A tryptophan in a loop, next to a proline and an isoleucine, marked the site on rat peptidoglycan recognition protein 1 where a helical minibinder of 90 residues was modelled. All structures and outcomes here came from computer prediction, and none was measured in an assay.

Target sequence: CCFVVPRSEWKALPSECSKGLKKPVRYVVISHTAGSFCSSPDSCEQQARNVQLYQMKQLGWCDVAYNFLIGEDGHVYEGRGWTIKGDHTGPIWNPMSIGITFMGDYSHRVPAKRALRAALNLLKCGVSEGFLRSNYEVKGHRDVQSTLSPGDQLYEIIQSWDHYRE

Starting binder: SDEEEAEERRMIAEMRREARRRGISKHIIDGIVAYSEYADDGDTDEELLDFFTGLTPAQLRFFGDDFARMPTPRANRFGRVLREALRRRQ

Co-folded model of the target and the binder:
């Protein structure tokens, strides 16, 4: 349905995660990494690897935390994918949501239009393939955890999305 | 039945108000209510118990007691699993 850069393309370490999600998933949580931006395939592949390495090696997680990562290059990078539970929002929300993070800090910067379109197309594909409910709800990370994520600029934009629910 | 679901909605609304009075954060209240509607007969008790690791013992007791009194079988089971999670921490 839509192209997702597979784990092999960005040279992800093997996942150690085993807990699954029950499809169709009802919730989507949008976050940002609050870290470096990336605007090319090469730099975004490196950034996805950097995020994964930090989270696995320093934080001890079983894989990169997110189901999907989005770069300023307009591509979606496969994290844990549609079927594996993330580690993005805590033990209450993780098992019933797809976590999508934008790679960058969107406190003071608006995401590129191609990145926003990539996120929306991903969600459309999720519904089409039966991974998301047709009436899925989008939440900002700050709506469901005590955090400033996804940053004020990205948060304002996602509040305008048809599927956004506080 | 329709009457049971209507009564359950009223009980959930009152539970939300009491949880707020007890200082339970909106994020936790919303998550518990969402999960109670999301979980189904196919979820194992172990999967439900894993979900509850994010709650304090006081929160487990409060939500467990309230859900266990609700009229639908799904909500009642959810309450029993919350009570079991509390028991395991004691």
């Amino acid at each position: 349905c839509c192209f997702v850069v597979p784990r092999s393309e960005w040279k992800a370490l093997p996942s150690e995660c085993s807990k699954g999600l029950k499809k169709p998933v009802r919730y989507v949580v949008i976050s940002h990494t609050a870290g470096s931006f990336c605007s090319s395939p090469d730099s975004c592949e490196q950034q996805a690897r950097n995020v994964q390495l930090y989270q696995m090696k320093q934080l001890g997680w079983c894989d990169v935390a997110y189901n999907f990562l989005i770069g300023e290059d307009g591509h979606v990078y496969e994290g844990r994918g549609w079927t594996i539970k993330g580690d993005h929002t805590g033990p209450i929300w993780n098992p019933m949501s797809i976590g999508i993070t934008f790679m960058g800090d969107y406190s003071h910067r608006v995401p590129a239009k191609r990145a926003l379109r990539a996120a929306l197309n991903l969600l459309k594909c999720g519904v089409s393939e039966g991974f998301l409910r047709s009436n899925y709800e989008v939440k900002g990370h700050r709506d469901v955890q005590s955090t400033l994520s996804p940053g004020d600029q990205l948060y304002e934009i996602i509040q305008s999305w048809d599927h956004y629910r506080e | 039945s329709d009457e049971e679901e209507a009564e359950e909605r009223r009980m959930i609304a009152e539970m939300r108000r009491e949880a707020r009075r007890r200082g339970i954060s909106k994020h936790i209240i919303d998550g518990i209510v969402a999960y109670s509607e999301y979980a189904d007969d196919g979820d194992t008790d172990e999967e439900l118990l894993d979900f509850f690791t994010g709650l304090t013992p006081a929160q487990l007791r409060f939500f467990g007691d309230d859900f266990a009194r609700m009229p639908t079988p799904r909500a009642n089971r959810f309450g029993r699993v919350l009570r079991e999670a509390l028991r395991r921490r004691q």

That tryptophan, Trp93, formed a nonpolar patch with the target's Pro91, Ile92, Pro95, Met96 and Tyr27. The binder laid helix 2 across it, while acidic residues in the following loop and helix 3 paired with the target's Lys22 and Lys19. Each design was made from, and compared with, the best sequence so far, called the template. The starting binder was the first template.

## Design 1

G31A/Y38M/F51A changed helices 2 and 3. The binder's Gly31 had grazed target Ile92, Trp93 and Met96, its Tyr38 had hydrogen-bonded to Lys22 and lain against Met96, and its Phe51 had rested on Ile92. The modelled interface deteriorated sharply, and the binder could not be placed reliably. No single mutation could be blamed.

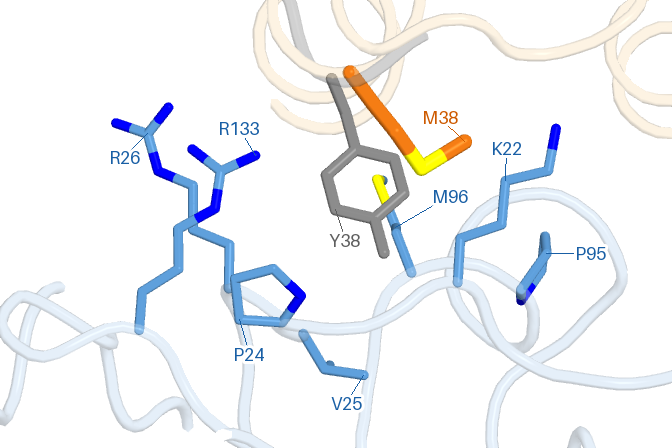
Y38M near target Lys22, Arg26 and Met96, with the old side chain in gray, the new one in orange and target residues in blue. In every panel, a dashed line is a polar contact in that particular model; the description keeps to bonds found in a majority of the models.

## Design 2

Y38E/A39Q replaced the same tyrosine and the adjacent loop alanine, which had only brushed target Lys22. The modelled interaction was about as strong as before, so the template stayed. The new Glu38 formed salt bridges with target Arg26 and Arg133, which probably made up for the lost tyrosine contacts.

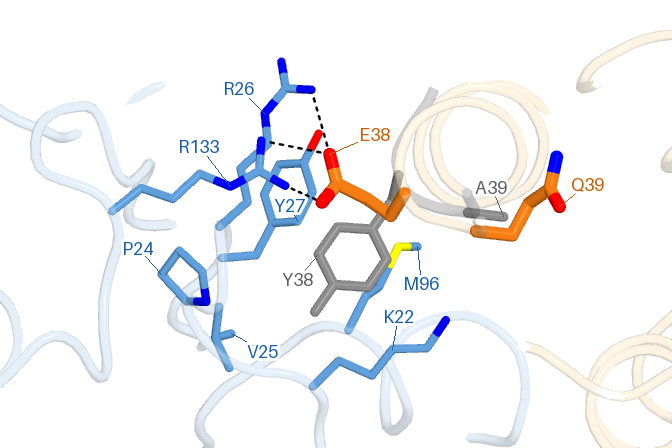
Y38E/A39Q with target Lys22, Arg26 and Arg133.

## Design 3

In A34M/Y38M/D43E, the binder's Tyr38 changed along with Ala34, which had nestled against target Tyr27, Trp93 and Met96, and Asp43, a loop residue paired with target Lys22. The modelled interaction became much weaker, with no dependable binding geometry. Methionine may have been too large for position 34, although the other mutations could have contributed.

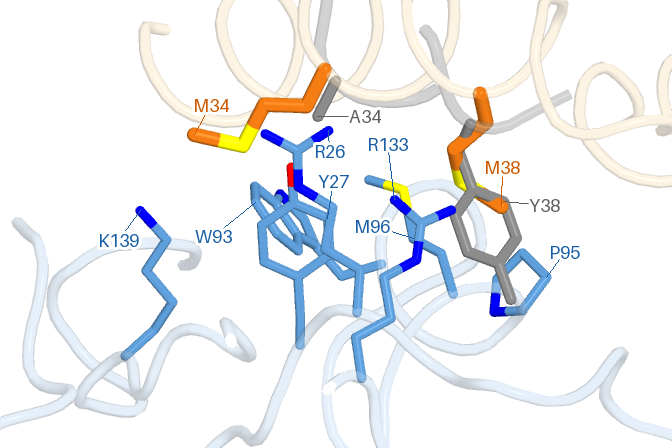
A34M/Y38M among target Arg26, Tyr27, Trp93 and Met96.

## Design 4

A34R/T53Y altered that alanine on the nonpolar patch and Thr53 of helix 3, at the edge of target Pro91. A large deterioration of the modelled interface followed, and the prediction gave no trustworthy arrangement. A long, charged arginine plausibly fitted poorly where a methyl group had sat, but its effect was not separated from the tyrosine's.

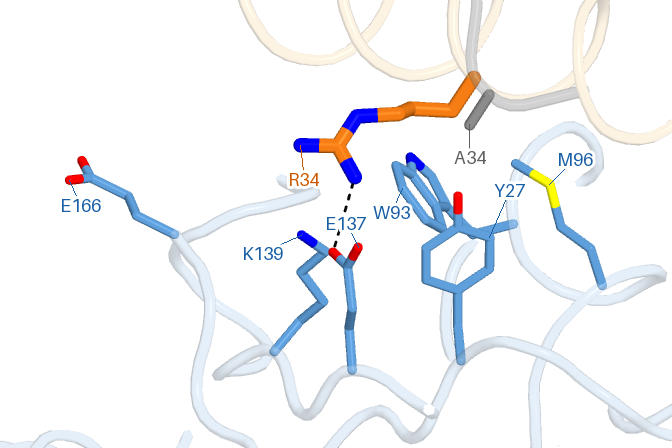
A34R beside target Tyr27, Trp93 and Met96.

## Design 5

A34G alone removed the methyl group that had touched target Tyr27, Trp93 and Met96. The modelled interaction weakened. Glycine hardly reached Tyr27 and Met96, and binder Tyr38 lost a backbone hydrogen bond to target Lys22. New contacts from binder Lys26 to target Glu166 and binder Asp30 to target Trp93 apparently did not repay those losses.

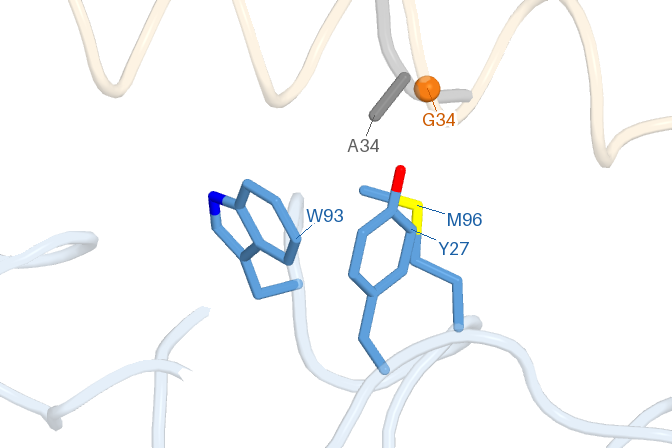
A34G facing target Tyr27, Trp93 and Met96.

## Design 6

D30W/D50E/T53L changed the binder's Asp50, salt-bridged to target Lys19, and its Asp30 and Thr53, which had skimmed target Trp93 and Pro91 respectively. The modelled interface was far poorer. No reliable complex emerged, so there were no contacts to show whether the added bulk or the longer acid was responsible.

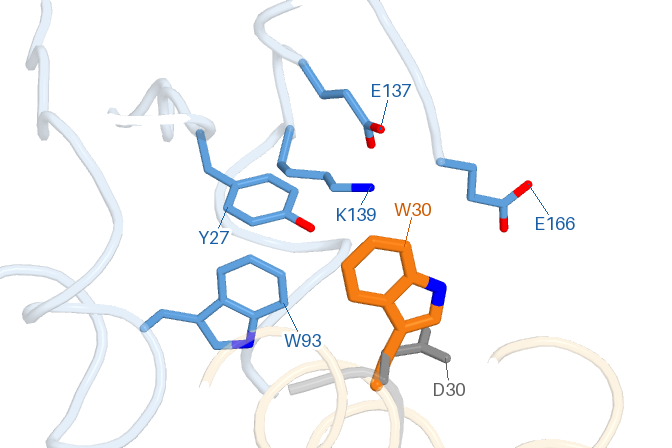
D30W near target Tyr27, Trp93 and Lys139.

## Design 7

G31A/Y38D added a methyl group where helix 2 passed target Ile92 and Trp93, and removed the tyrosine that had contacted Lys22 and Met96. The modelled interaction weakened greatly, leaving the binder's position uncertain. As in design 1, crowding at position 31 was possible, but both designs also changed Tyr38.

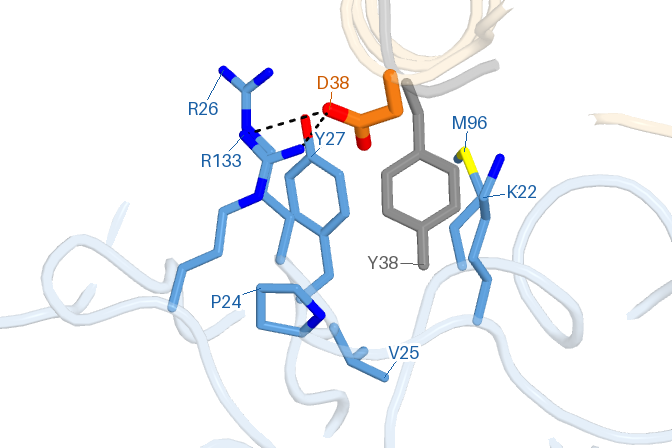
Y38D with target Lys22, Arg26 and Arg133.

## Design 8

Before H27N/D43M/G54A, His27 of helix 2 had leaned on target Val144 and Gln145, binder Asp43 had paired with target Lys22, and Gly54 of helix 3 had lain near target Pro91 and Ile92. The modelled interface deteriorated. The new Asn27 hydrogen-bonded to target Trp93 and Val144, and Ala54 pressed against Pro91 and Ile92, but Met43 found no lasting partner. The binder's Tyr38 and Asp40 also lost contacts with Lys22. These losses may have outweighed the gains, even though binder Glu47 now paired with that lysine.

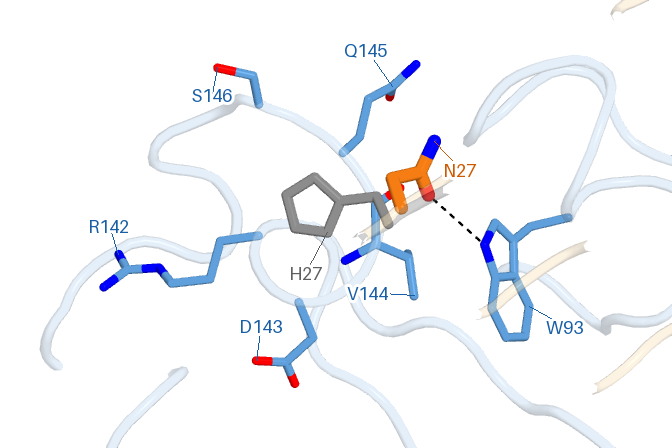
H27N beside target Trp93, Val144 and Gln145.

## Design 9

T53V exchanged a hydroxyl for a methyl on a residue that had scarcely met target Pro91. This left the modelled interaction essentially unchanged, and the mutation was not kept. Valine remained just as peripheral, which probably explained the result, although binder Phe51 lost its packing against target Ile92.

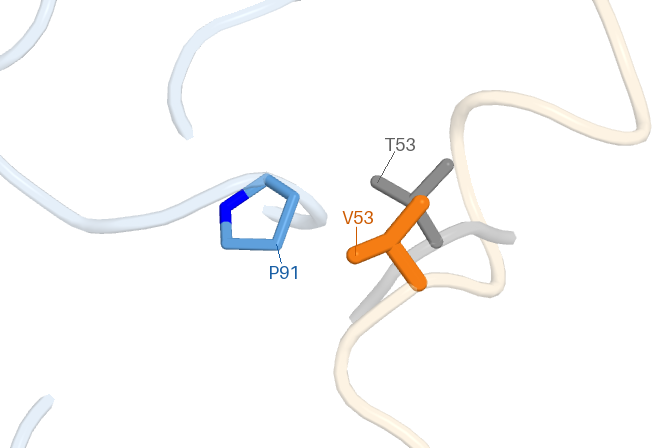
T53V next to target Pro91.

## Design 10

G54A/G79A replaced a glycine near target Pro91 and Ile92 and another in helix 5 that had no regular target contact. The modelled interface neither improved nor deteriorated appreciably, and the starting binder remained the template. Neither alanine engaged the target much. Binder Tyr38 traded its contacts with target Lys22 for a hydrogen bond to the Met96 backbone, in a rearrangement that seemed to balance out.

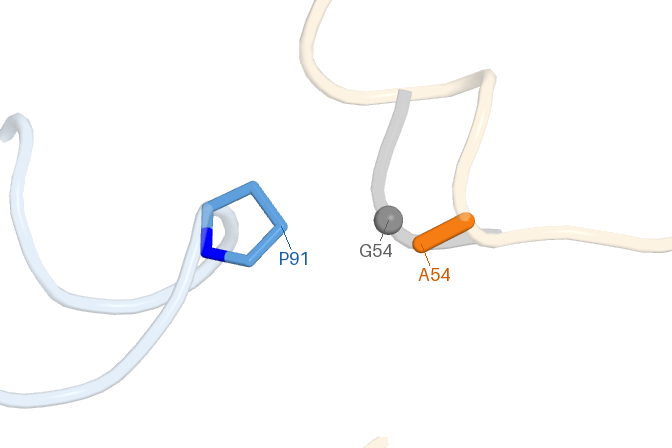
G54A next to target Pro91.

## Design 11

A34G/D41Q/F51A trimmed the alanine on target Tyr27, Trp93 and Met96 and the phenylalanine on target Ile92, and replaced the binder's unengaged loop residue Asp41. The modelled interaction became much stronger, and this design became the template.

The new Gln41 hydrogen-bonded to target Arg133 and the backbone of Lys22 and Lys23. Gly34 and Ala51 made only light contact, but the binder's Ile32 and Leu55 now reached target Ile92, and its Glu47 replaced Asp40 as a partner of Lys22. The smaller side chains may have let the helices settle differently while glutamine secured the loop. Since A34G alone had weakened the modelled interaction, its companions either outweighed or changed its effect.

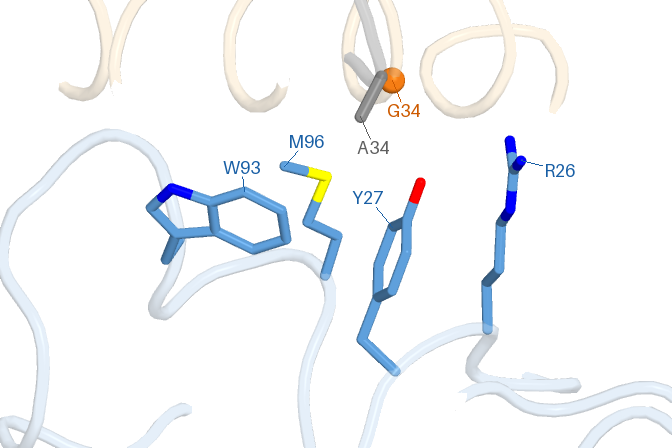
A34G with target Arg26, Tyr27, Trp93 and Met96.

## Design 12

A51L enlarged the helix 3 alanine lying just off target Pro91, Ile92 and Pro95. The modelled interface deteriorated severely, and no credible placement was found. The starting binder had accommodated phenylalanine here, so size alone was no explanation. More likely, the new template's packing left no room for a branched leucine.

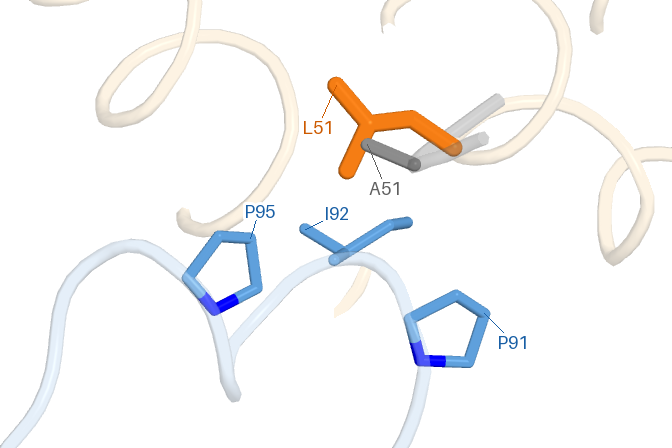
A51L among target Pro91, Ile92 and Pro95.

## Design 13

K26E/H27S changed neighbours in helix 2. Lys26 had brushed target Glu166, while His27 had rested on target Val144 and Gln145 and made a backbone hydrogen bond to Trp93. The result was a far weaker modelled interaction. The new Ser27 hydrogen-bonded to the backbone of target Asp143, but the binder shifted, bringing its Arg16 near target Arg26 and its Asp30 near target Glu137. Repulsion between these like charges, together with lost packing on target Ile92 and Met96, probably contributed.

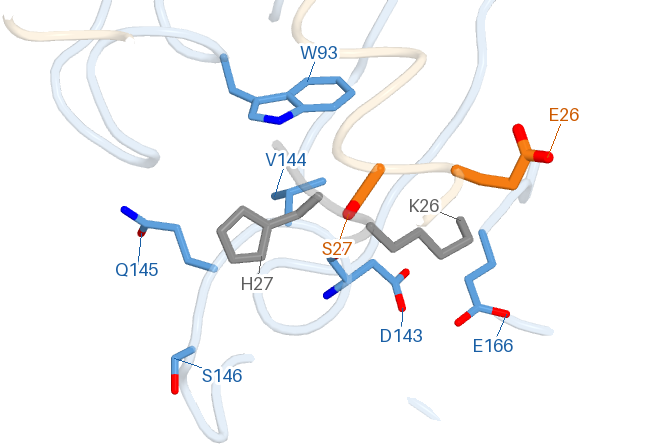
K26E/H27S near target Trp93, Asp143, Val144 and Glu166.

## Design 14

G31A/Y38D/Q41D altered the glycine over the nonpolar patch, the tyrosine touching target Lys22, Arg26 and Met96, and the glutamine bonded to target Lys22, Lys23 and Arg133. The modelled interface deteriorated markedly. In the binder, Ala31 met target Ile92 and Trp93 and Asp38 paired with Arg133, but Asp41 held no stable contact. Losing the glutamine's hydrogen bonds and the ring's packing was a likely cost, and the alanine may also have disturbed the helix's fit.

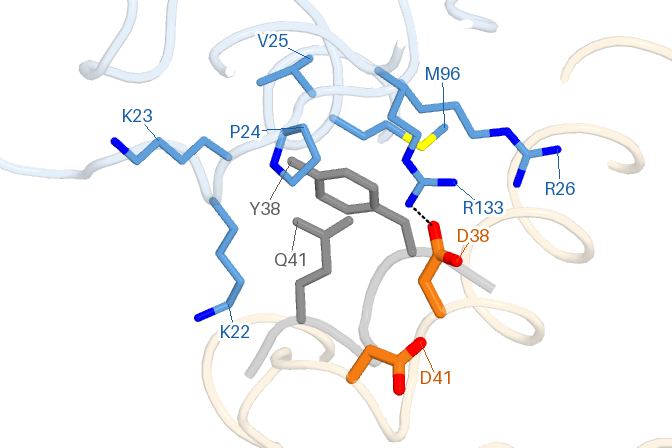
Y38D/Q41D with target Lys22, Lys23, Arg26 and Arg133.

## Design 15

L55M replaced a binder loop leucine that had sat against target Ile92. The modelled interaction was much weaker. Methionine did not maintain the contact, the binder moved, and its Ile32 also left Ile92 while its His27 lost the bond to target Trp93. Because both side chains were nonpolar, leucine's branched shape appeared to be what mattered.

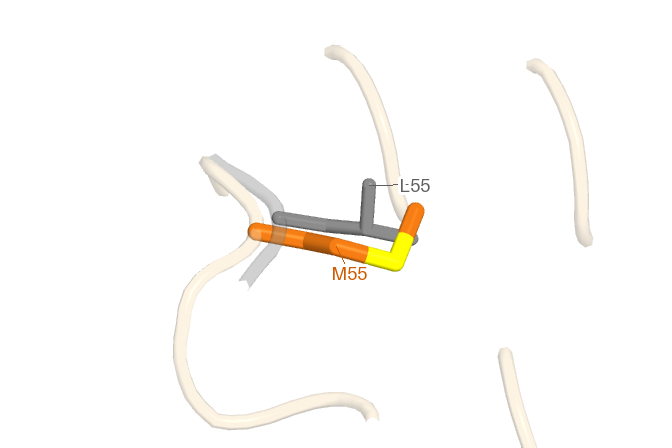
L55M, with the previous binder laid onto the new pose and no target residue near enough to draw.

## Design 16

D2A/Y35L/N76R changed Tyr35 of helix 2, which had covered target Pro95 and Met96, and residues in helices 1 and 5 that had made no sustained target contact. The modelled interface improved, and all three mutations entered the template. The new Leu35 packed against target Ile92 and Met96, while Ala2 and Arg76 stayed off the interface. A better fit of leucine to the patch was the simplest reading, though it was never tested alone.

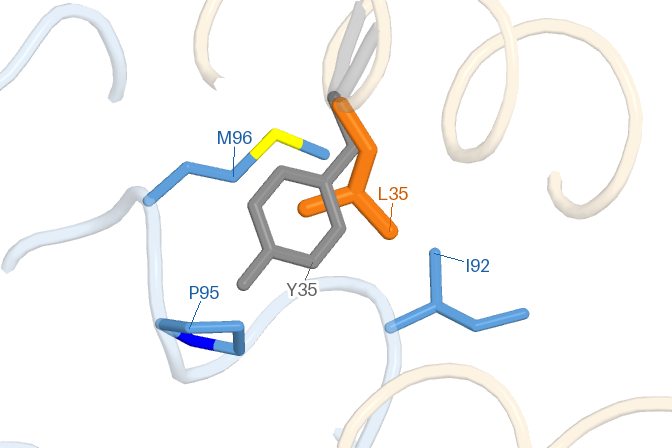
Y35L among target Ile92, Pro95 and Met96.

## Design 17

D43Y put an aromatic ring in place of the loop aspartate salt-bridged to target Lys22. The modelled interaction grew stronger, and the mutation was carried forward. Tyrosine lay against target Lys22 and Pro95 and hydrogen-bonded to the Pro95 backbone, while binder Ile32 regained contact with target Ile92. Lysine and proline both offered hydrocarbon surface, so a ring with a polar tip probably suited them better than charge alone. Methionine in design 8 had offered neither ring nor hydroxyl.

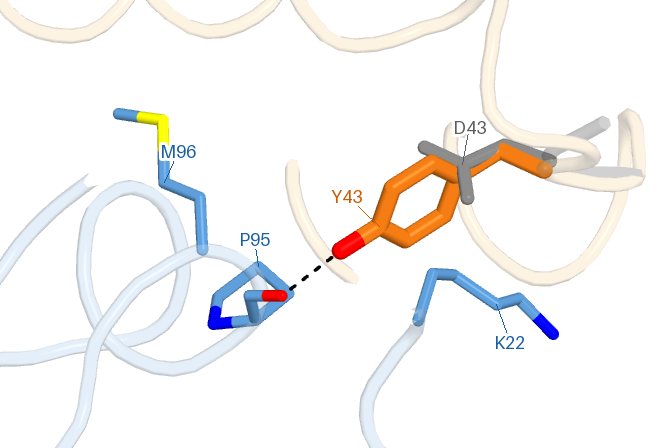
D43Y beside target Lys22, Pro95 and Met96.

## Design 18

Y38I/E47T removed the tyrosine that had bonded to the target's Lys22 backbone and touched Arg26, Met96 and Arg133, along with the helix 3 glutamate paired with Lys22. The modelled interface improved, making this the template. The new Ile38 kept the packing on target Arg26 and Met96, Thr47 only grazed Pro95, and the backbone of binder Gly34 gained a hydrogen bond to Arg26. The compact isoleucine may have let that arginine approach the helix, although the two mutations were not separated.

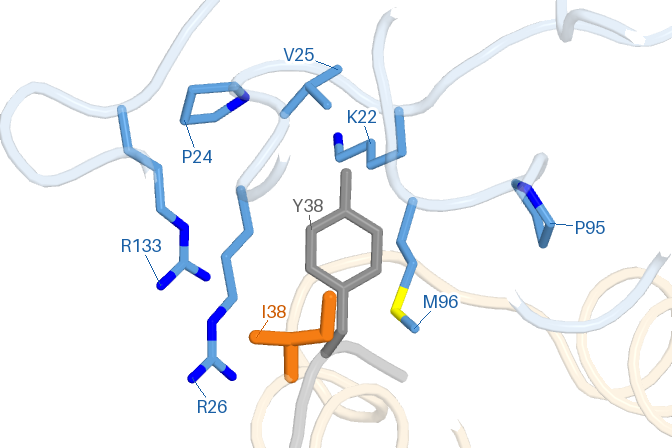
Y38I with target Lys22, Arg26, Met96 and Arg133.

## What the predictions favored

Design 18 was the best overall, with a far stronger modelled interaction than the starting binder. It carried D2A/A34G/Y35L/Y38I/D41Q/D43Y/E47T/F51A/N76R.

Final sequence: SAEEEAEERRMIAEMRREARRRGISKHIIDGIVGLSEIADQGYTDETLLDAFTGLTPAQLRFFGDDFARMPTPRARRFGRVLREALRRRQ

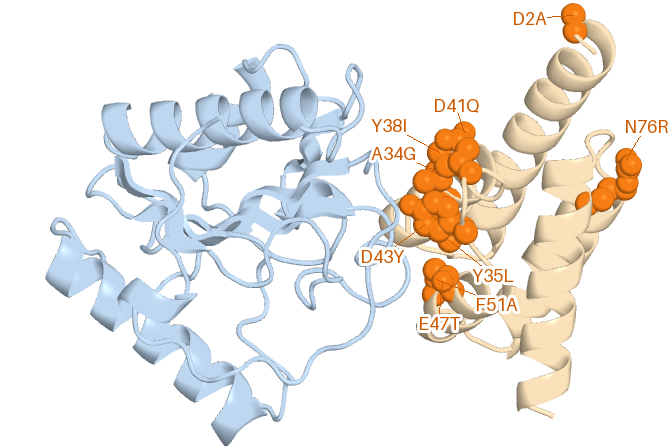
The whole final complex, with the target in pale blue, the binder in pale orange and side chains that differ from the start as orange spheres.

The predictions favored branched nonpolar side chains on the target's central patch: binder Ile28, Ile32 and Leu55 around Ile92, and binder Leu35 and Ile38 against Met96. The binder's His27 and Asp30 met target Trp93, with the histidine also resting on the target's Val144 to Ser146 stretch.

Along the target's basic rim, the favored chemistry was mixed. Binder Glu37 and Asp50 formed salt bridges with target Arg26 and Lys19, but neutral residues served elsewhere, with binder Gln41 hydrogen-bonding to Arg133 and binder Tyr43 lying against Lys22.

Small residues were favored at binder positions 31, 34 and 51, although Gly34 and Ala51 were adopted only together with Gln41. The clearest mutations to avoid, each tested alone, were A51L and L55M. On less direct evidence from combined mutations, the predictions also disfavored alanine at 31, bulky residues at 30 or 34, replacing His27, and returning position 41 to aspartate.